# Minibinder design review: a Lactobacillus aminopeptidase P family protein

The target was an aminopeptidase P family N-terminal domain-containing protein from Lactobacillus.

Target sequence: MKEERKLTWEEHLAALTSYLDEKGIDLAYVAEPVDIAYLTGYSSWTEERVFALLVSRTGQALLLAPAINEGEVKQTSWADRACFYQDGENPWEKAKKRMTAWPKGFWALEARAVTLSHYRAIKEVFPEANLAADISTWLARQRMIKSPAEIEKLQAAGRLADQALDLAFAADLPF

Starting binder sequence: SIEEYVNSLLATAGAKIKKLYKAGAFKSKEDFRNNLKLQIIKVAFKVLKKDPNIDQDELLMKLTPFAKEMMKLVQ

Backbone model:
Amino acid sequence: MKEERKLTWEEHLAALTSYLDEKGIDLAYVAEPVDIAYLTGYSSWTEERVFALLVSRTGQALLLAPAINEGEVKQTSWADRACFYQDGENPWEKAKKRMTAWPKGFWALEARAVTLSHYRAIKEVFPEANLAADISTWLARQRMIKSPAEIEKLQAAGRLADQALDLAFAADLPF
Amino acid sequence: SIEEYVNSLLATAGAKIKKLYKAGAFKSKEDFRNNLKLQIIKVAFKVLKKDPNIDQDELLMKLTPFAKEMMKLVQ
């Protein structure tokens, strides 16, 4: 049997944003560390601190993390897409300042990972947001099994994107 | 046709990127490039789902000038 290439976190993230578009969901709020790793290539276990990924259907993404994670995150490709907060700061207020022009009227939360207290805090910061959708089930299915055909298409899309960007950045190549 | 579909997806993606750029959504050239990559993956994935037998080299030849055009925003 031919050995199958694993999907990259970028390909996983693209699949999520495609799903959000298809369902008319503006924003996913991902709070489970294994799902954050699946979507970003980075995670840390922060028992009582907010650690979350916000992803819009337009492809904007923000990693919301405690300041103690800053050193690690800055060594990843997420350095410019992270929002760090100090103890005592409201993490969602800090995130909101980074979400100018994001679609954020209709959210899917990771309901099995988001506590009631975090749900209430999010609603207080984003009072006009509809927080009724759940992304937990979809993420669990994505980590379990994708069809071979879907995997191949997403891998091909990833390769084409890399190639297009490499060619677009190529200096002095004739066209 | 599939060509019209591809052109429509790229026009939509380009409009989204331009809107985000005007709104100050990107902190750096690297942040812009990361978002652009994600948009291209998304377009290519939609195209491959719609026409699994599409010539991928031909698709690349449409994606490349799109990528060049978007990068002009952050020269």

All structures and changes in binding described here were predicted by computation, and none was confirmed by experiment.

## 1. L20Y and L63I

Under L20Y and L63I, the interface was predicted to become neither stronger nor weaker than in the starting design, which remained the reference. In binder helix 1, L20 had rested against target Q60, and the larger tyrosine also reached target T58, A101 and P103. In helix 3, I63 sat more firmly against target A164 than leucine had. Binder R33 lost contact with target L165, which may have offset these additions.

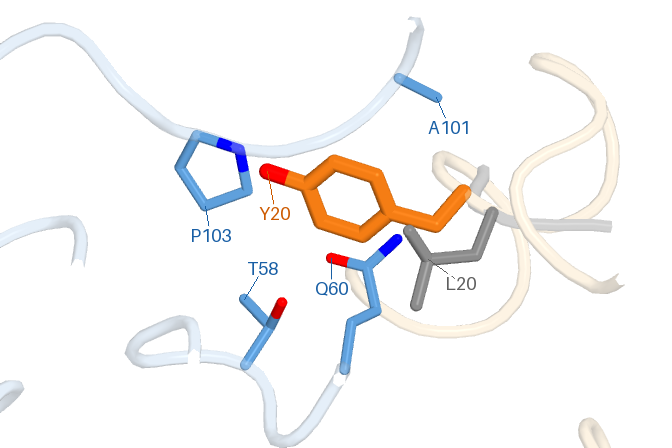
L20Y beside target T58, Q60, A101 and P103, with the old side chain in gray, the new one in orange and target residues in blue. In every panel, a dashed line is a polar contact in that particular model; a bond that most other predictions lack is treated as absent in the text.

## 2. L20T

With L20T, the binder was predicted to perform like the reference, and the edit was not kept. The shorter threonine only grazed target Q60, suggesting that leucine's contact there was worth little. Elsewhere, binder K68 reached target A171, while binder K16 came near the similarly charged target R57.

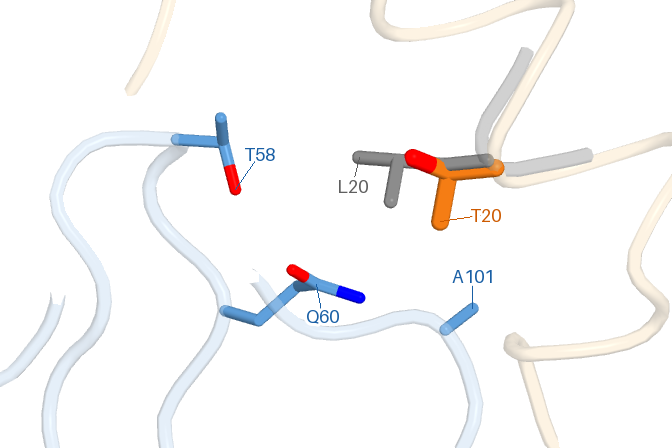
L20T with target T58, Q60 and A101.

## 3. K27I and F45Q

The predicted consequence of K27I and F45Q was weakened binding, and both were dropped. Binder loop residue K27 had lain against target R98, another positive side chain; isoleucine lay against target D80 instead. In helix 2, F45 had covered target E150, K153 and L154, whereas glutamine contacted target L154 and A157 and hydrogen-bonded to the backbone of target E11. Losing the aromatic surface or placing a hydrophobic group beside an aspartate could each have been costly.

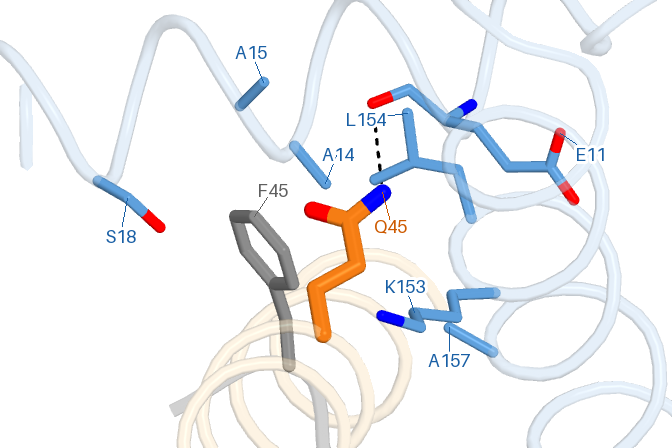
F45Q among target E11, K153, L154 and A157.

## 4. S28N

As for S28N, predicted binding was unaffected, and the reference stood. Serine in the binder's loop had hydrogen-bonded to target D80, which asparagine hardly reached. That bond therefore seemed dispensable, perhaps because water could readily replace it.

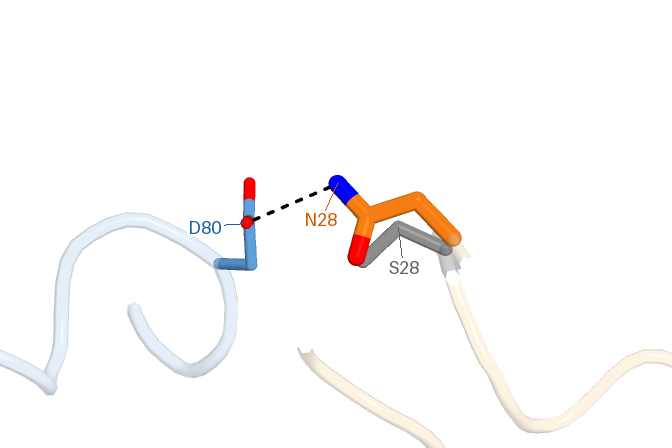
S28N next to target D80.

## 5. F45Y and K68L

Under F45Y and K68L, the modelled interface was about as strong as before, and neither edit was retained. Tyrosine preserved the ring's contacts with target K153 and L154 but lost E150. In binder helix 3, leucine kept lysine's contact with target A168 and added D172. Binder S28, D31 and Q56 gained contacts while R33 left target L165, a reshuffling with no evident net benefit.

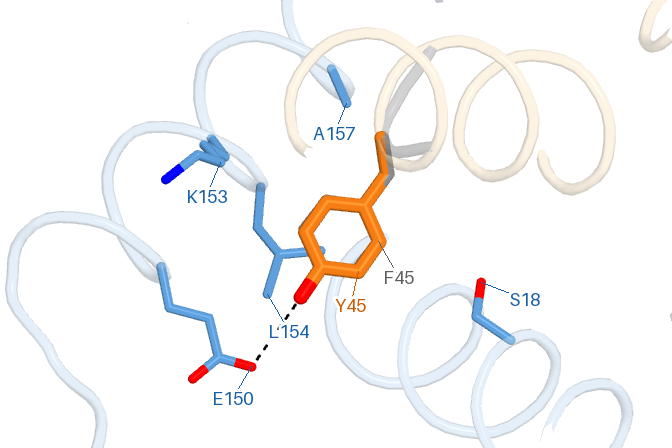
F45Y with target E150, K153, L154 and A157.

## 6. A23S and K37E

The mutant carrying A23S and K37E was predicted to match the reference and did not replace it. Binder A23 in helix 1 had skimmed target A101, and serine made no lasting contact. In helix 2, K37 had formed salt bridges with target E10 and D162. Glutamate sat near D162, now a like charge, but paired with target R141 and kept contact with L165.

The binder shifted on the target, losing contacts with target Q60 and D80 while gaining target M144 and a salt bridge from binder K49 to target E150. This new position may have compensated for the charge reversal.

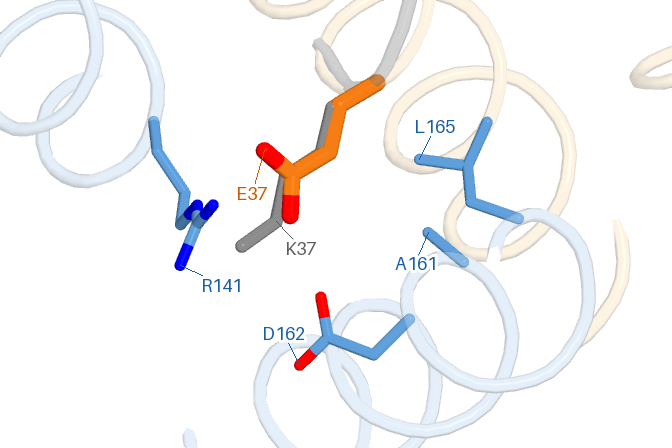
K37E with target R141, A161, D162 and L165, the old binder overlaid on the new pose.

## 7. L20K and L36V

L20K and L36V resulted in preserved binding in the prediction, so the reference was unchanged. Binder K20 still lay along target Q60 and added a hydrogen bond to the backbone of target T58. In helix 2, the shorter V36 largely withdrew from target L165, and binder I40 lost that contact too. Binder A67 and M71 met L165 instead, possibly keeping this hydrophobic side chain covered.

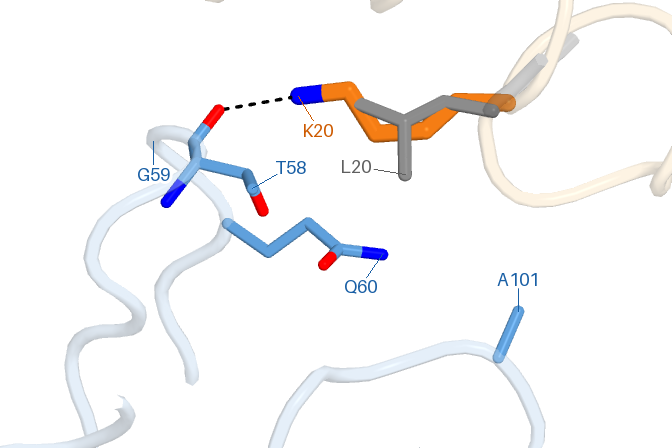
L20K near target T58, G59, Q60 and A101.

## 8. M71S

In the case of M71S, computed binding was essentially unchanged, and the edit was left behind. Methionine in binder helix 3 had made no consistent target contact, whereas serine touched target F169, as did binder F32. Binder N35 lost its hydrogen bond to the backbone of target G59, so the gains may have been cancelled.

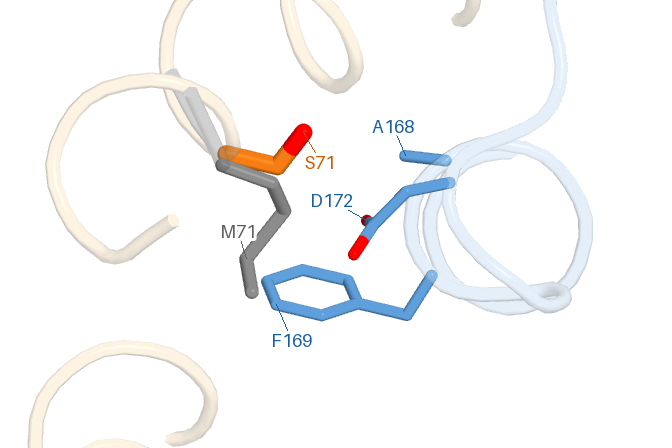
M71S with target A168, F169 and D172.

## 9. Q39H and K42R

Under Q39H and K42R, the interface was predicted to become stronger, and this mutant became the reference. Both positions lay in binder helix 2. Histidine preserved glutamine's hydrogen bond to the backbone of target T58. Arginine retained lysine's salt bridge with target D21, its hydrogen bond to the backbone of target R57 and its contact with T17, and it extended across target A14 and S18. Its broad guanidinium group plausibly suited this polar site, although the pairing left each edit's share unknown.

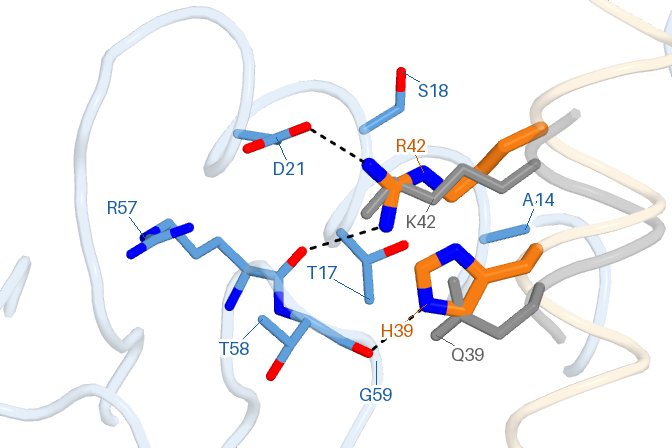
K42R and Q39H with target A14, T17, S18, D21, R57 and T58.

## 10. N35F and F45N

With N35F and F45N, the binder was predicted to outperform the reference, and both edits were carried forward. In helix 2, N35 had hydrogen-bonded to the backbone of target T58 and G59; phenylalanine instead lay across T58, G59 and Q60. Position 45 gave up its contacts with target E150 and K153, as asparagine only brushed L154 and A157.

Binder R42 gained hydrogen bonds to target T17 and S18, and binder K37 reached target A161, while binder L48 left target K153. The new ring and the better-connected R42 may have outweighed the lost surface, but neither edit was tested alone.

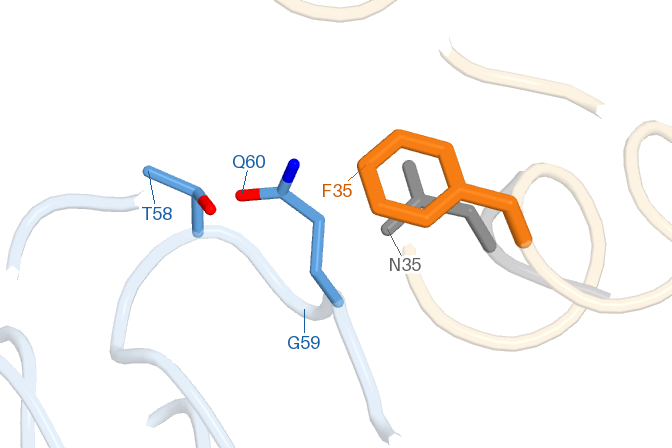
N35F against target T58, G59 and Q60.

## 11. L20P

The predicted effect of L20P was strengthened binding, making this mutant the reference. Proline made only glancing contact with target Q60, where leucine had rested, and binder K37 lost its contact with target A161. The contacts did not explain the gain. Proline restricts the backbone and might have altered the shape of helix 1, which the earlier tyrosine, threonine and lysine were less likely to do, though those were tried in a different background.

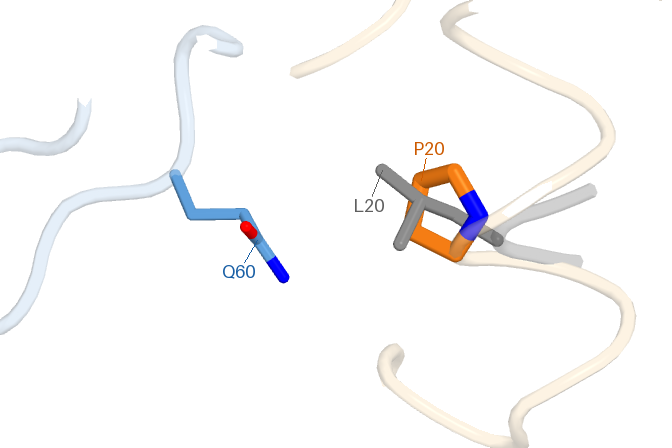
L20P beside target Q60.

## 12. R42A and L59I

With R42A and L59I, predicted binding suffered badly, and both were rejected. Alanine could make none of binder R42's polar bonds to target T17, S18, D21 and the R57 backbone, and scarcely reached A14 and S18. Nearby, binder L38 lost target T17 and G59, and binder I41 lost target A161. In helix 3, I59 kept leucine's contact with target L160. Removing the arginine was thus the likelier cause, though it was not isolated.

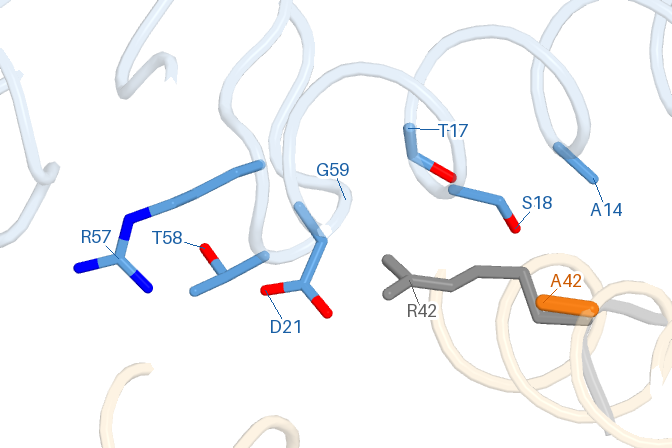
R42A with target A14, T17, S18, D21 and R57.

## 13. P20L and H39Q

Under P20L and H39Q, both returns to starting residues, the modelled interface became far weaker, and the reference was kept. Binder L20 regained contact with target Q60, and Q39 made the same hydrogen bond to the target T58 backbone as histidine. Binder K16 traded its salt bridge with target D21 for contacts with T58, and binder L38 left target T17.

Undoing the proline was expected to cost something, given mutant 11. The size of the drop hinted that histidine also mattered, for reasons its own contacts did not reveal.

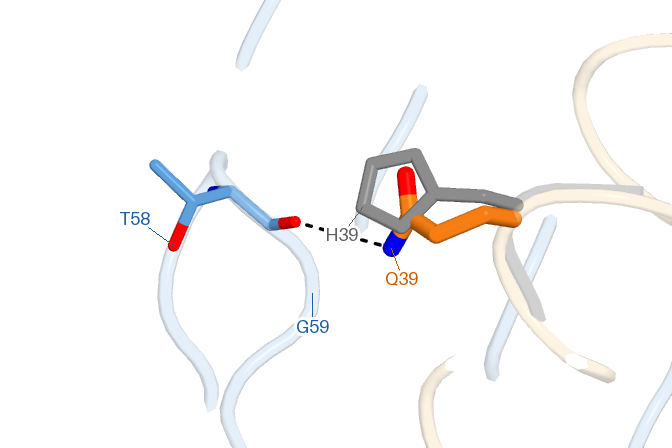
H39Q next to target T58 and G59.

## 14. H39Y and R42K

The binder with H39Y and R42K was predicted to fall far short of the reference and was discarded. Tyrosine kept the hydrogen bond to the target T58 backbone and also leaned against that residue. Lysine held on to target A14 and a hydrogen bond with T17, but lost arginine's bonds to S18, D21 and the R57 backbone. Binder L38 and I41 again lost target T17 and A161, respectively. Positive charge alone seemed insufficient at position 42 in this background, although the bulkier tyrosine could have contributed.

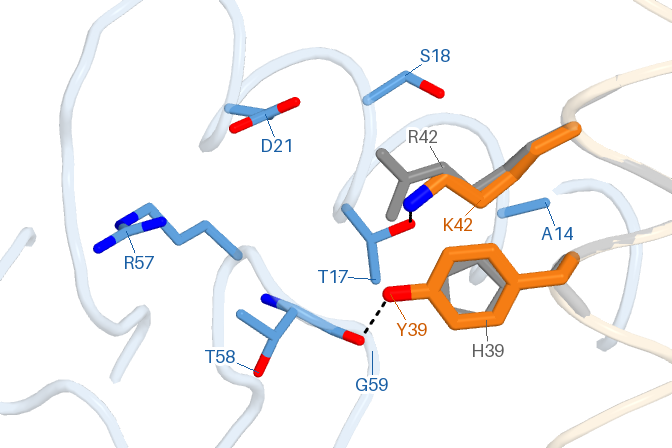
R42K and H39Y with target A14, T17, S18, D21, R57 and T58.

## 15. D31A and K68L

D31A and K68L led to weakened binding in the prediction, and neither was adopted. In binder helix 2, alanine, like aspartate, stayed at the fringe of target D80 and R81. L68 kept the contact with target A168 and added A171, while binder K27 lost target D80. These small changes explained little. K68L had appeared in a neutral pair in mutant 5, which pointed tentatively to D31A, perhaps through loss of its negative charge near target R81.

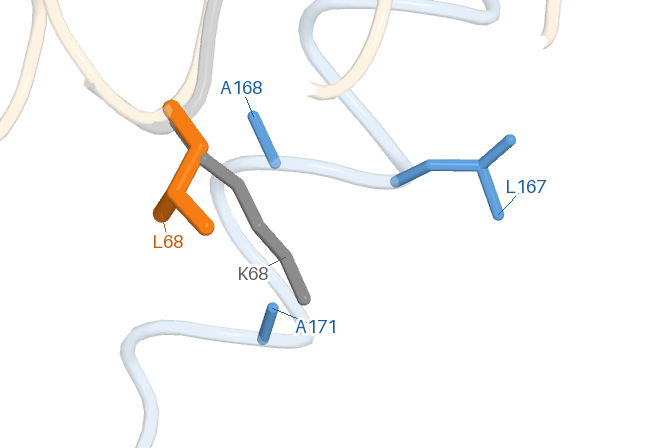
K68L with target L167, A168 and A171.

## 16. N45E and L60Q

As for N45E and L60Q, predicted binding suffered severely, and the reference stood. The mutant could not be placed reliably on the target, so its contacts were unknown. Binder N45 had only skirted target K153, L154 and A157, whereas L60 in helix 3 had nestled among target L160, Q163, A164 and L167. A polar glutamine in that largely hydrophobic patch was a plausible cause, but the new charge at position 45 could not be excluded.

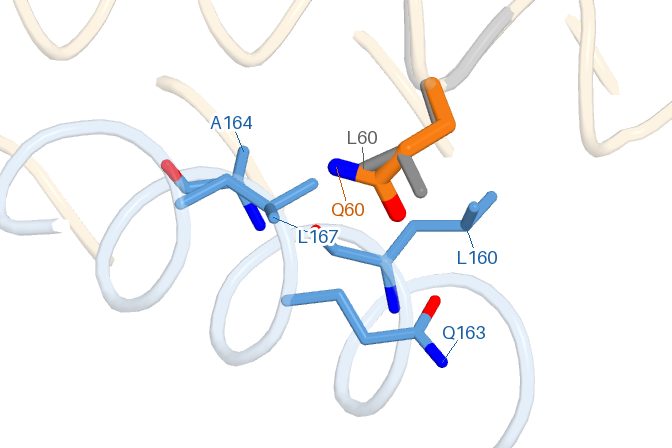
L60Q with target L160, Q163, A164 and L167, the mutant overlaid on the earlier design's pose.

## The best design and what the predictions favored

Mutant 11 was the best design overall, combining L20P, N35F, Q39H, K42R and F45N. Its interface was modelled with confidence, and it was predicted to bind far better than the starting design.

Final binder sequence: SIEEYVNSLLATAGAKIKKPYKAGAFKSKEDFRNFLKLHIIRVANKVLKKDPNIDQDELLMKLTPFAKEMMKLVQ

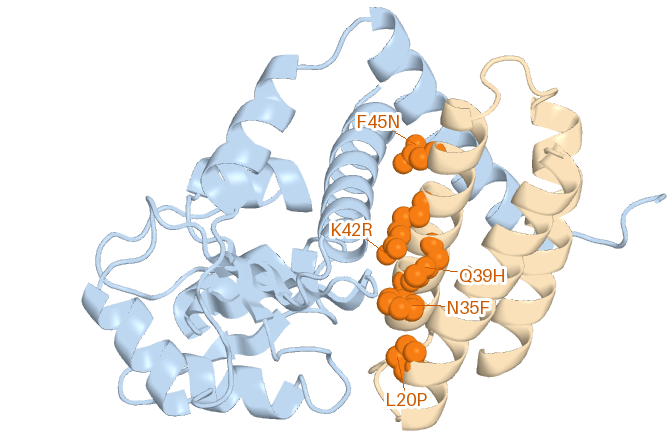
The whole final complex, with the target in pale blue, the binder in pale orange and side chains that differ from the start as orange spheres.

The predictions favored arginine at binder position 42, linking target T17, S18, D21 and the R57 backbone. Beside it they favored histidine at 39 for the target T58 backbone and phenylalanine at 35 across target T58 to Q60, although all three were judged only in pairs. Proline at 20 was the one edit that improved predicted binding by itself.

Hydrophobic side chains carried much of the remaining modelled interface. Binder L38 and I41 covered target A14, binder L36 and I40 met target L165, A44 and L48 met target A157, and L59 and L60 met target L160. Most were never varied, so their importance was inferred from the structure. Binder K37 paired with target E10 and D162, though a mutant reversing that charge was tolerated in a shifted pose.

The predictions argued against replacing R42 or H39, making position 60 polar and, more tentatively, removing D31. Position 45 did not require a ring, but glutamine and glutamate there appeared only in mutants with weaker predicted binding. Extra contacts at binder positions 20, 63, 68 and 71 brought no predicted gain in the mutants that made them.